# Recognition of FliT by a nanobody, mutation by mutation

Target, the flagellar protein FliT from Acidihalobacter: MQTRASRVDLLATLIRNARALLAEAARVSDWESLLAREEKLRHELSAVLADPIQSEEVAAVRIALQELLALNQQTVAIIENRMNEASSALQHVSLVQRAAQAYGHTANCSP

Starting nanobody (VHH): DVQLVESGGGLVQPGGSLRLSCAASESISGIPLLAWYRQGPGEQRELVAVISSGGITDYADSVKGRFTISRDNAKNMVYLLMSNLRPEDTAVYYCNRPENGPWGQGTQVTVSS

The two are predicted to dock like this:
């Protein structure tokens, strides 16, 4: 009866990491590090979602993805504001586009 | 390891209400997903409601509009407010992290006409 790592456990870990990143984004100015970590989270999420979603996990996966999307939107908004304060770099649009693509794919896991 | 203990079950008439409580032994503020499940006689355990650390909720179709899940991180509590109860809601109710064992003893809810 030993618990083993499941997709929902992996998603919970990603939520924890996304919350930590959001907290750090509010406190630090190292934009390259923040952007790199946001991209790493996106890749890890894609890997967790590579296999088909099973019916018994759909509700938990959907809620986890909604939480991850909400955290990502807040983090990106903070990063964009910090970059605008330091310089007017339009590269912020590319970051928002990549995040939207990753989370947009997962929003279709509703049967 | 967080221990989750259910309470608040009982015998109610159809149309009645109950609030189930789930007490955690440690802080739940860092737990991303918490849920209520139920298991009726001879049935498989099923997800009833789930809540994220950000307060996002979802419900089984059979209970939407009648049940409300909530969490109070300051008190380390998870709640399930059940309204307009029906005989088919009779079950042992469990609080846990989704797809995580082991399960507690649960709390019995019996809706009897």
């Amino acid at each position: 009866m030993q618990t083993r790592a499941s997709r929902v456990d992996l998603l919970a870990t990603l939520i924890r990491n996304a919350r930590a990143l959001l907290a750090e984004a509010a406190r630090v100015s190292d934009w390259e590090s923040l952007l790199a970590r946001e991209e790493k989270l996106r890749h890890e999420l894609s890997a967790v979602l590579a296999d088909p979603i099973q019916s018994e996990e759909v509700a938990a996966v959907r809620i986890a993805l909604q939480e991850l999307l909400a955290l990502n939107q807040q983090t990106v908004a903070i990063i964009e504001n910090r970059m605008n304060e330091a310089s007017s770099a339009l590269q912020h649009v590319s970051l928002v586009q990549r995040a939207a693509q990753a989370y947009g794919h997962t929003a279709n896991c509703s049967p | 390891d967080v221990q989750l203990v259910e309470s608040g079950g009982g015998l109610v008439q159809p149309g009645g209400s109950l609030r189930l409580s789930c007490a955690a032994s440690e802080s739940i503020s860092g737990i991303p997903l918490l849920a209520w499940y139920r298991q009726g006689p001879g049935e498989q355990r099923e997800l009833v409601a789930v809540i994220s650390s950000g307060g996002i909720t979802d419900y089984a179709d059979s209970v939407k509009g009648r049940f409300t899940i909530s969490r109070d991180n300051a008190k380390n509590m998870v709640y399930l407010l059940m309204s307009n109860l029906r005989p088919e809601d009779t079950a042992v109710y469990y609080c846990n992290r989704p797809e995580n064992g082991p399960w507690g003893q649960g709390t019995q809810v019996t809706v009897s006409s």

The site was mostly helical and mixed nonpolar patches with charged side chains. In the starting model, the binder's CDR1 lay against target Ala12, Ile15, Arg16 and Ala64. CDR2 met Arg19, Arg62, Ile63, Gln66 and Glu67, while CDR3 rested on Val8. Numbering is sequential along each chain and follows no antibody scheme.

All structures and binding effects described here were computed, not measured. Each variant was made from the current lead, initially the starting nanobody, and compared with it.

## Asp58Phe + Pro98Ile

Asp58Phe + Pro98Ile was predicted to be neutral, and the lead was kept. The binder's Asp58 had formed a salt bridge with target Arg62, and Pro98 had touched Val8. The variant adopted a different pose, with Phe58 against target Leu45, Ser46 and Leu49, and Ile98 against Arg62 and Leu65. It therefore said little about either position in the original arrangement.

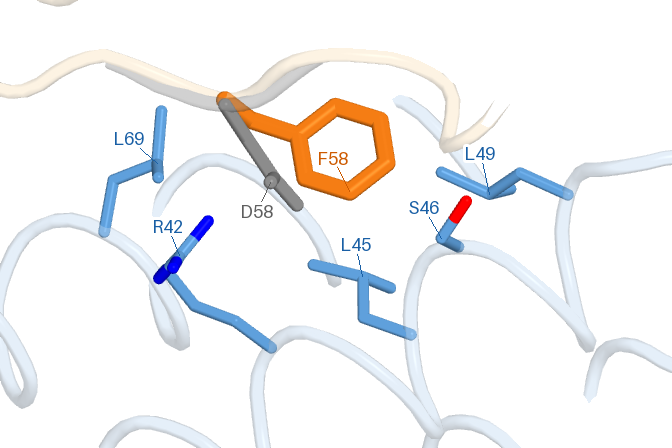
Asp58Phe near target Leu45, Ser46 and Leu49, with the old binder laid onto the new pose, the old side chain gray, the new one orange and target residues blue. The close-ups each come from a single predicted structure, whose polar contacts are dashed; the text goes by what most predictions agree on, which may be fewer bonds.

## Ser53Arg + Ile56Pro

The calculation strongly disfavored Ser53Arg + Ile56Pro and found no reliable pose. In CDR2, Ser53 had hydrogen-bonded to target Arg19 and Glu67, while Ile56 had covered Ile63, Gln66 and Glu67. Arginine may have been repelled by Arg19, or proline may have distorted the loop.

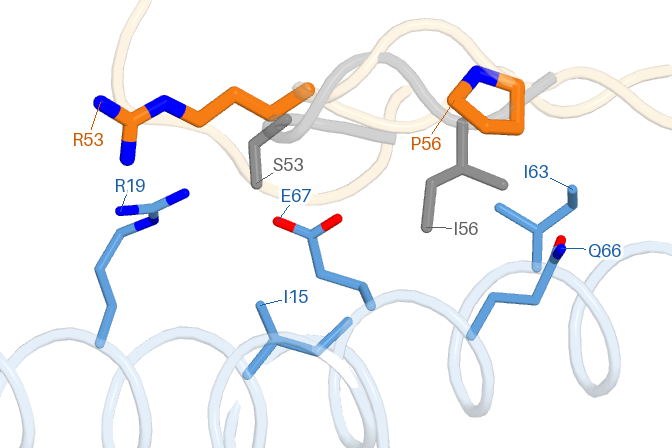
Ser53Arg + Ile56Pro with target Arg19, Ile63, Gln66 and Glu67.

## Gly30Ile + Pro32Ile

Gly30Ile + Pro32Ile underperformed in silico. Gly30 of CDR1 had only grazed target Arg16, whereas Pro32 had nestled against Ala12, Ile15 and Arg16. The variant could not be placed with confidence, perhaps because glycine and proline supported a loop shape that isoleucines could not.

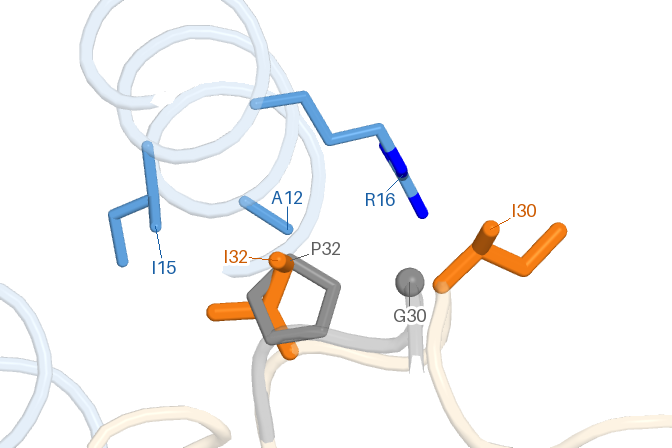
Gly30Ile + Pro32Ile with target Ala12, Ile15 and Arg16.

## Gly54Asp + Asn100Thr

Gly54Asp + Asn100Thr was predicted to be highly deleterious, leaving the pose unresolved. The backbone of the binder's Gly54 had hydrogen-bonded to target Glu67, and Asn100 had made only glancing contact with Asp9. A carboxylate beside Glu67 was a plausible cause, although the mutations were not separated.

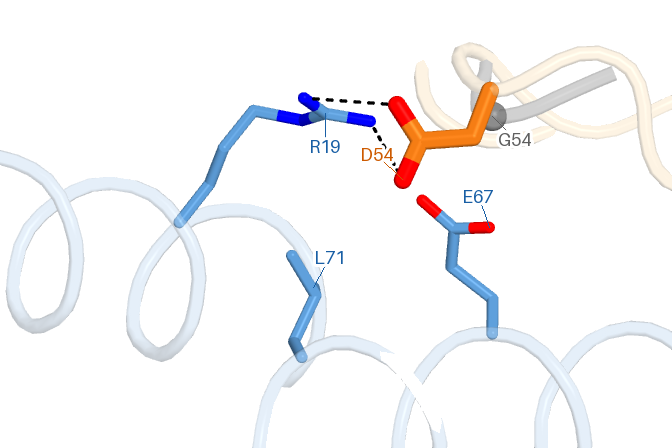
Gly54Asp with target Arg19, Glu67 and Leu71.

## Pro32Arg + Gly54Arg

Pro32Arg + Gly54Arg underperformed by a wide margin in silico, and no dependable complex emerged. Long cations replaced both the proline beside target Arg16 and the glycine bonded to Glu67. Crowding at either spot may have outweighed any attraction to the glutamate.

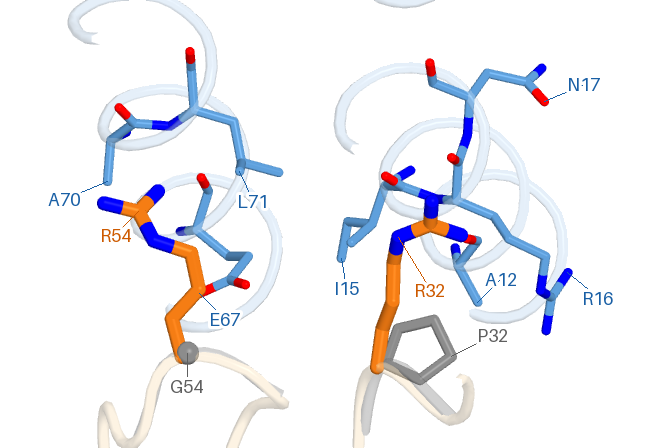
Pro32Arg + Gly54Arg laid onto the earlier design's pose, with target Ala12, Ile15, Arg16 and Glu67.

## Ser53Ala

Ser53Ala was disfavored by the calculation, and its pose was uncertain. The mutation removed the hydroxyl that had bonded to target Arg19 and Glu67. The remaining methyl group was probably too small to offer useful packing in exchange.

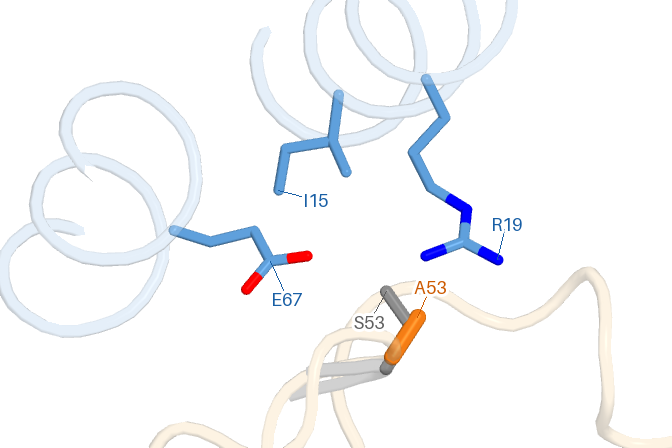
Ser53Ala with target Ile15, Arg19 and Glu67.

## Ser53Arg + Gly54Tyr

A large deleterious effect was predicted for Ser53Arg + Gly54Tyr, which had no convincing pose. The binder's small Ser53 and Gly54 had both hydrogen-bonded to target Glu67. Their bulky replacements may have prevented that close approach.

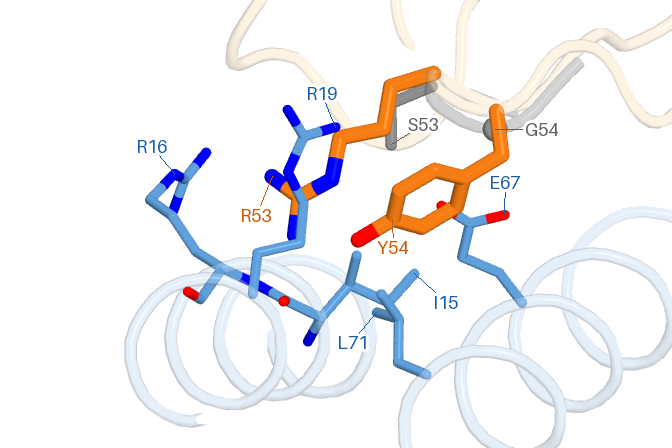
Ser53Arg + Gly54Tyr laid onto the earlier design's pose, with target Arg19, Glu67 and Leu71.

## Ile56Arg + Asn100Lys

Ile56Arg + Asn100Lys outperformed the starting design in silico and became the current lead. Arg56 retained the isoleucine's contacts with target Ile63, Gln66 and Glu67 and added a salt bridge to Glu67, as befits a side chain with a hydrocarbon stem and a charged tip. In CDR3, Lys100 turned a marginal contact with target Asp9 into a salt bridge. Charge complementarity probably helped, but neither mutation could be credited alone.

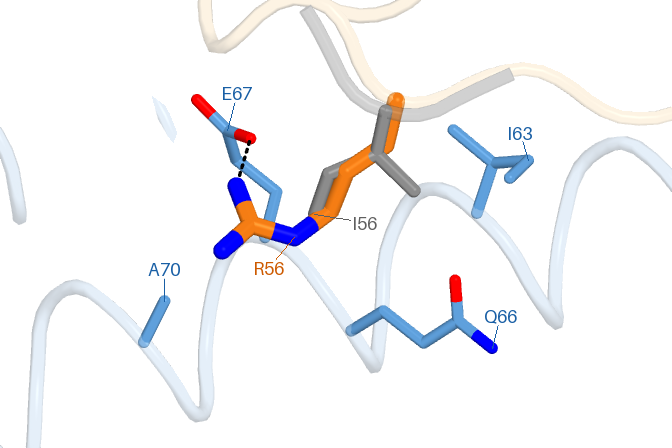
Ile56Arg with target Ile63, Gln66, Glu67 and Ala70.

## Gly54Tyr + Arg56Asn

Gly54Tyr + Arg56Asn was heavily disfavored by the calculation, which gave no trustworthy pose. Short, neutral asparagine could not reproduce the salt bridge from the binder's Arg56 to target Glu67. Tyrosine may also have disturbed the backbone hydrogen bond that Gly54 had made to the same residue.

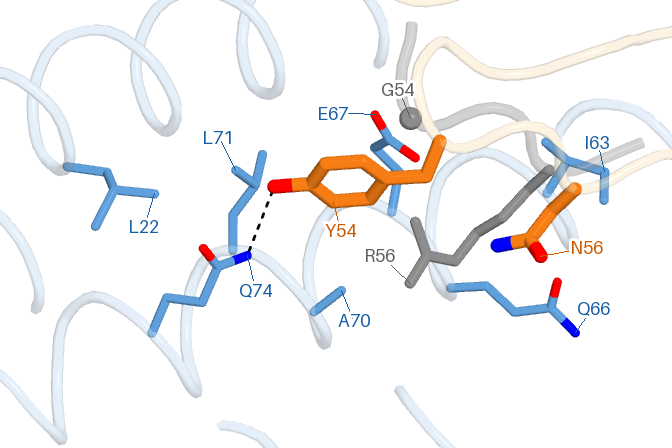
Gly54Tyr + Arg56Asn with target Ile63, Gln66, Glu67 and Leu71.

## Ser53Val

Ser53Val was predicted to be beneficial and was carried forward. In the current lead, Ser53 had hydrogen-bonded to target Glu67 but no longer to Arg19. Valine instead leaned against both. Charged side chains also present nonpolar methylene groups, and branched valine probably reached this surface where alanine had fallen short.

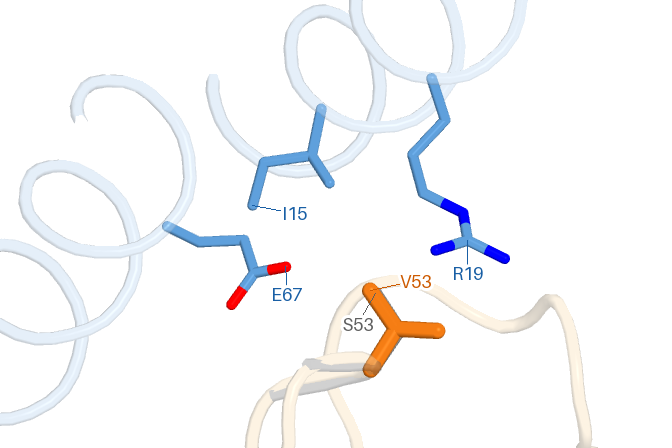
Ser53Val with target Ile15, Arg19 and Glu67.

## Pro32Arg

On its own, Pro32Arg greatly underperformed the current lead in silico and lacked a credible pose. The compact ring that had fitted against target Ala12, Ile15 and Arg16 gave way to a long, flexible cation. Lost shape complementarity, perhaps compounded by repulsion from Arg16, was a likely explanation.

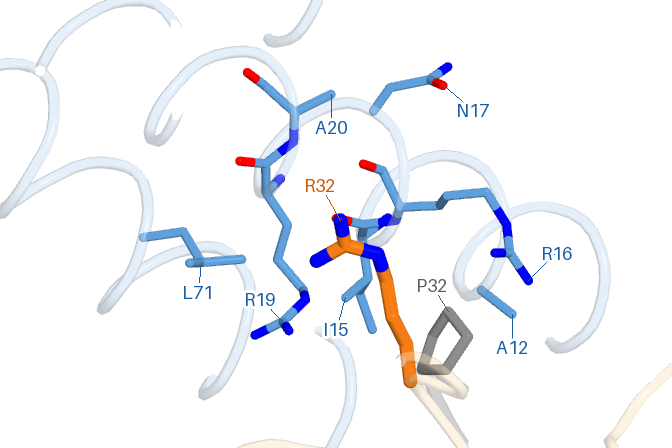
Pro32Arg laid onto the earlier design's pose, with target Ala12, Ile15, Arg16 and Arg19.

## Leu33Trp

The calculation weighed heavily against Leu33Trp and did not settle on a pose. In the current lead, Leu33 of CDR1 had lain against target Ala12 and Ile15. Tryptophan preserved the hydrophobic character but was probably too large for the space.

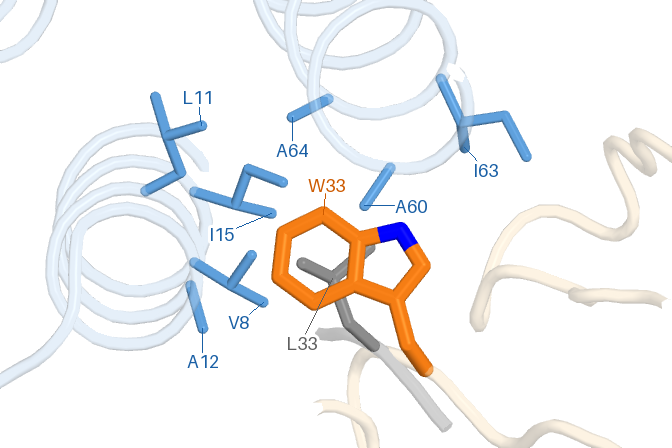
Leu33Trp with target Ala12, Ile15, Ile63 and Ala64.

## Ile51Asn + Pro98His

Ile51Asn + Pro98His was strongly favored by the calculation and became the current lead. Binder position 51 made no persistent target contact before or after. His98 kept the proline's contact with target Val8 and also touched and hydrogen-bonded to Asp9, a dual role suited to a polar ring. The binder's Glu99 gained contact with target Thr13, while Ser52 and Arg56 lost their packing against Glu67 but kept their polar bonds to it. The contacts pointed to His98, although an indirect effect of Asn51 could not be excluded.

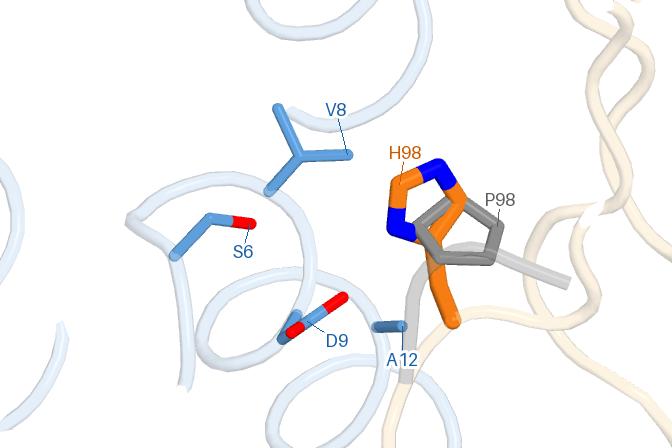
Pro98His with target Ser6, Val8, Asp9 and Ala12.

## Ile31Asn + Asp58Glu

Ile31Asn + Asp58Glu was predicted to be deleterious. The binder's residue 31 still only brushed target Arg16. Glu58, like Asp58, touched Ala59 and Ile63 and formed a salt bridge with Arg62. These unchanged contacts did not explain the loss.

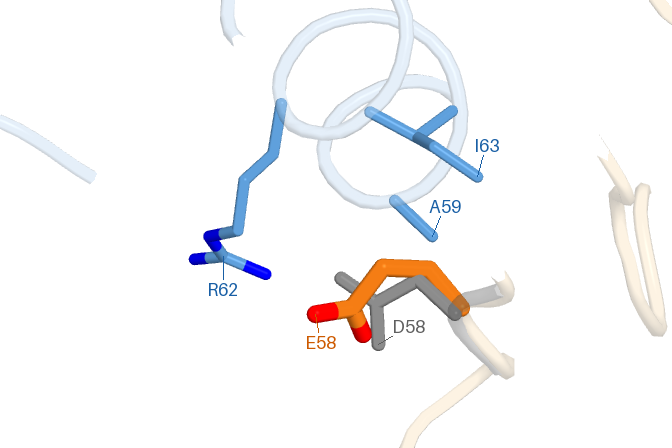
Asp58Glu with target Ala59, Arg62 and Ile63.

## Pro32Gly + Ser52Ala

In silico, Pro32Gly + Ser52Ala underperformed severely and could not be positioned reliably. Glycine removed the ring that had met target Ala12, Ile15 and Arg16, and alanine removed the hydroxyl bonded to Glu67. Either loss could have been responsible.

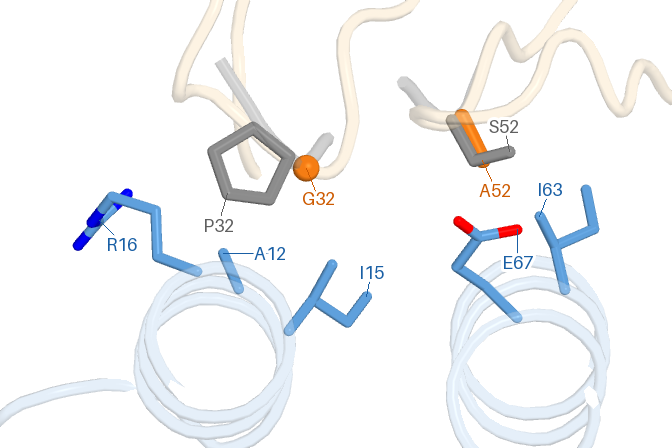
Pro32Gly + Ser52Ala with target Ala12, Ile15, Arg16 and Glu67.

## Asp58Asn

Asp58Asn was predicted to be strongly deleterious, with no well-defined pose. Asparagine nearly matches aspartate in shape and could in principle have kept the contacts with target Ala59 and Ile63, but it lacks the charge. The result suggested that the salt bridge to Arg62 was important in this pose.

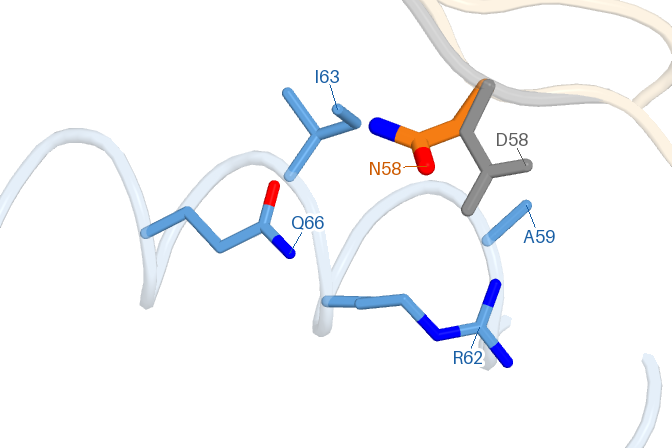
Asp58Asn laid onto the earlier design's pose, with target Ala59, Arg62 and Ile63.

## Leu33Gln

Leu33Gln was sharply disfavored by the calculation, and its placement remained doubtful. A polar amide replaced the hydrocarbon that had covered target Ala12 and Ile15. Taken with the tryptophan variant, this implied that the patch required both moderate size and nonpolar character.

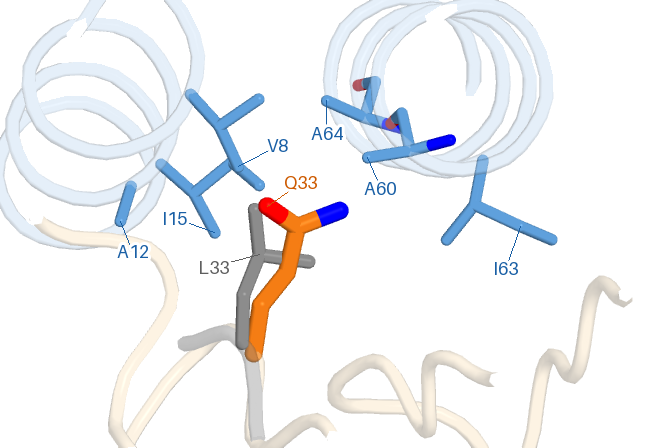
Leu33Gln laid onto the earlier design's pose, with target Val8, Ala12, Ile15 and Ile63.

## Arg56Glu + Tyr59Trp

Arg56Glu + Tyr59Trp underperformed markedly in silico. Glu56 still touched target Ile63 and Gln66, but a like-charge encounter with Glu67 replaced the salt bridge. Trp59 lost the tyrosine's faint contact with target Ala59. Elsewhere, the binder's Leu33 exchanged target Ala12 for Ala64, and framework Leu47 parted from Ala60. Charge reversal was the likeliest cause, though it was not tested alone.

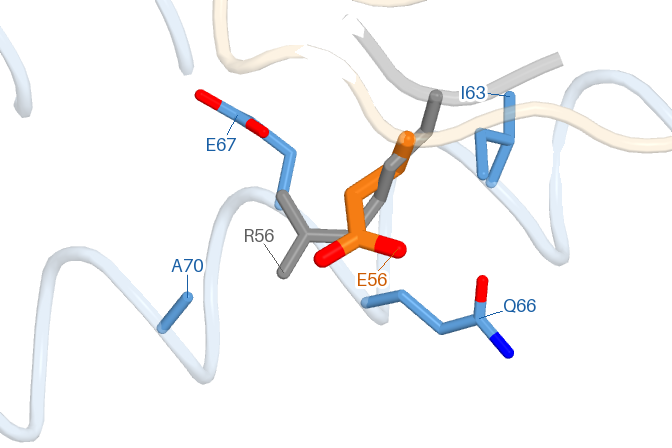
Arg56Glu with target Ile63, Gln66, Glu67 and Ala70.

## Val53Ser

The reversion Val53Ser was predicted to be highly deleterious. Serine hydrogen-bonded to target Arg19 where valine had packed against it. CDR3 contacts changed as well: His98 left target Val8, while Glu99 lost its backbone bond to Asp9 and its contact with Ala12, coming near Val8 and the like-charged Glu57. Valine may thus have helped to seat the whole binder.

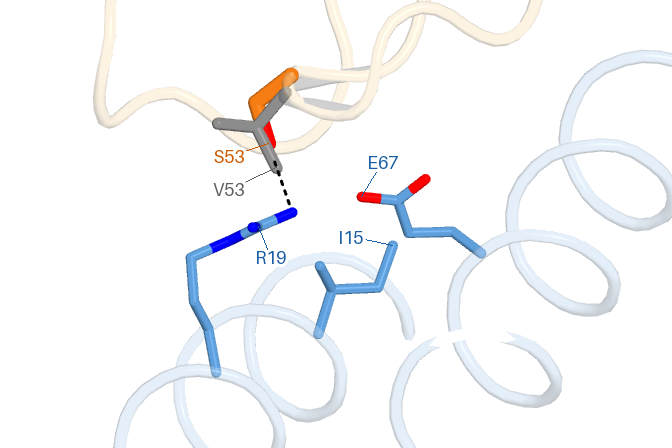
Val53Ser with target Ile15, Arg19 and Glu67.

## The final design

The best design overall carried Ile51Asn + Ser53Val + Ile56Arg + Pro98His + Asn100Lys. It far outperformed the starting nanobody in silico, and its interface was predicted with confidence.

Final sequence: DVQLVESGGGLVQPGGSLRLSCAASESISGIPLLAWYRQGPGEQRELVAVNSVGGRTDYADSVKGRFTISRDNAKNMVYLLMSNLRPEDTAVYYCNRHEKGPWGQGTQVTVSS

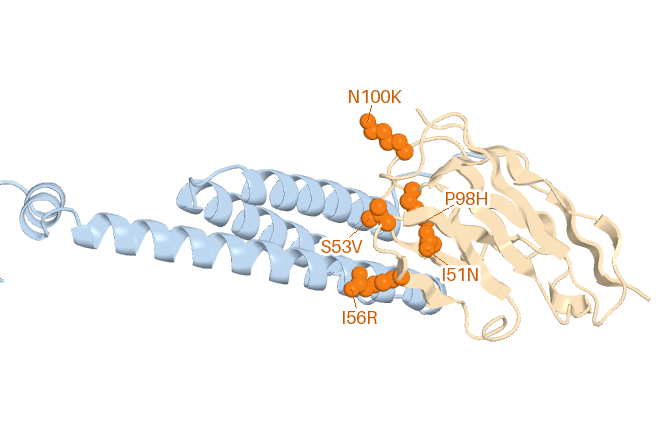
The final complex, with the target pale blue, the binder pale orange and side chains that differ from the start shown as orange spheres.

## What FliT asked of a binder

The predictions favored closely fitted nonpolar side chains: binder Pro32 and Leu33 over target Ala12 and Ile15, and Val53 against Arg19. Binder Leu47 and Val50, neither of which was varied, covered the patch formed by target Ala59, Ala60 and Ile63.

They also favored matched polar partners. Target Glu67 was served by the binder's Ser52 hydroxyl, Gly54 backbone and Arg56 charge, and target Arg62 by the carboxylate of Asp58. In CDR3, His98 met target Val8 and Asp9, while Glu99 bonded to Asp9 through its backbone and formed a salt bridge with Arg16. The bridge from Lys100 to Asp9 was absent from the final model, so its value remained uncertain.

The calculations argued against replacing the binder's Pro32, putting a bulky or polar residue at 33, shrinking Val53, or neutralizing Asp58. On the weaker evidence of paired mutations, they also disfavored adding a side chain at 54 or placing an acid at 56, next to target Glu67.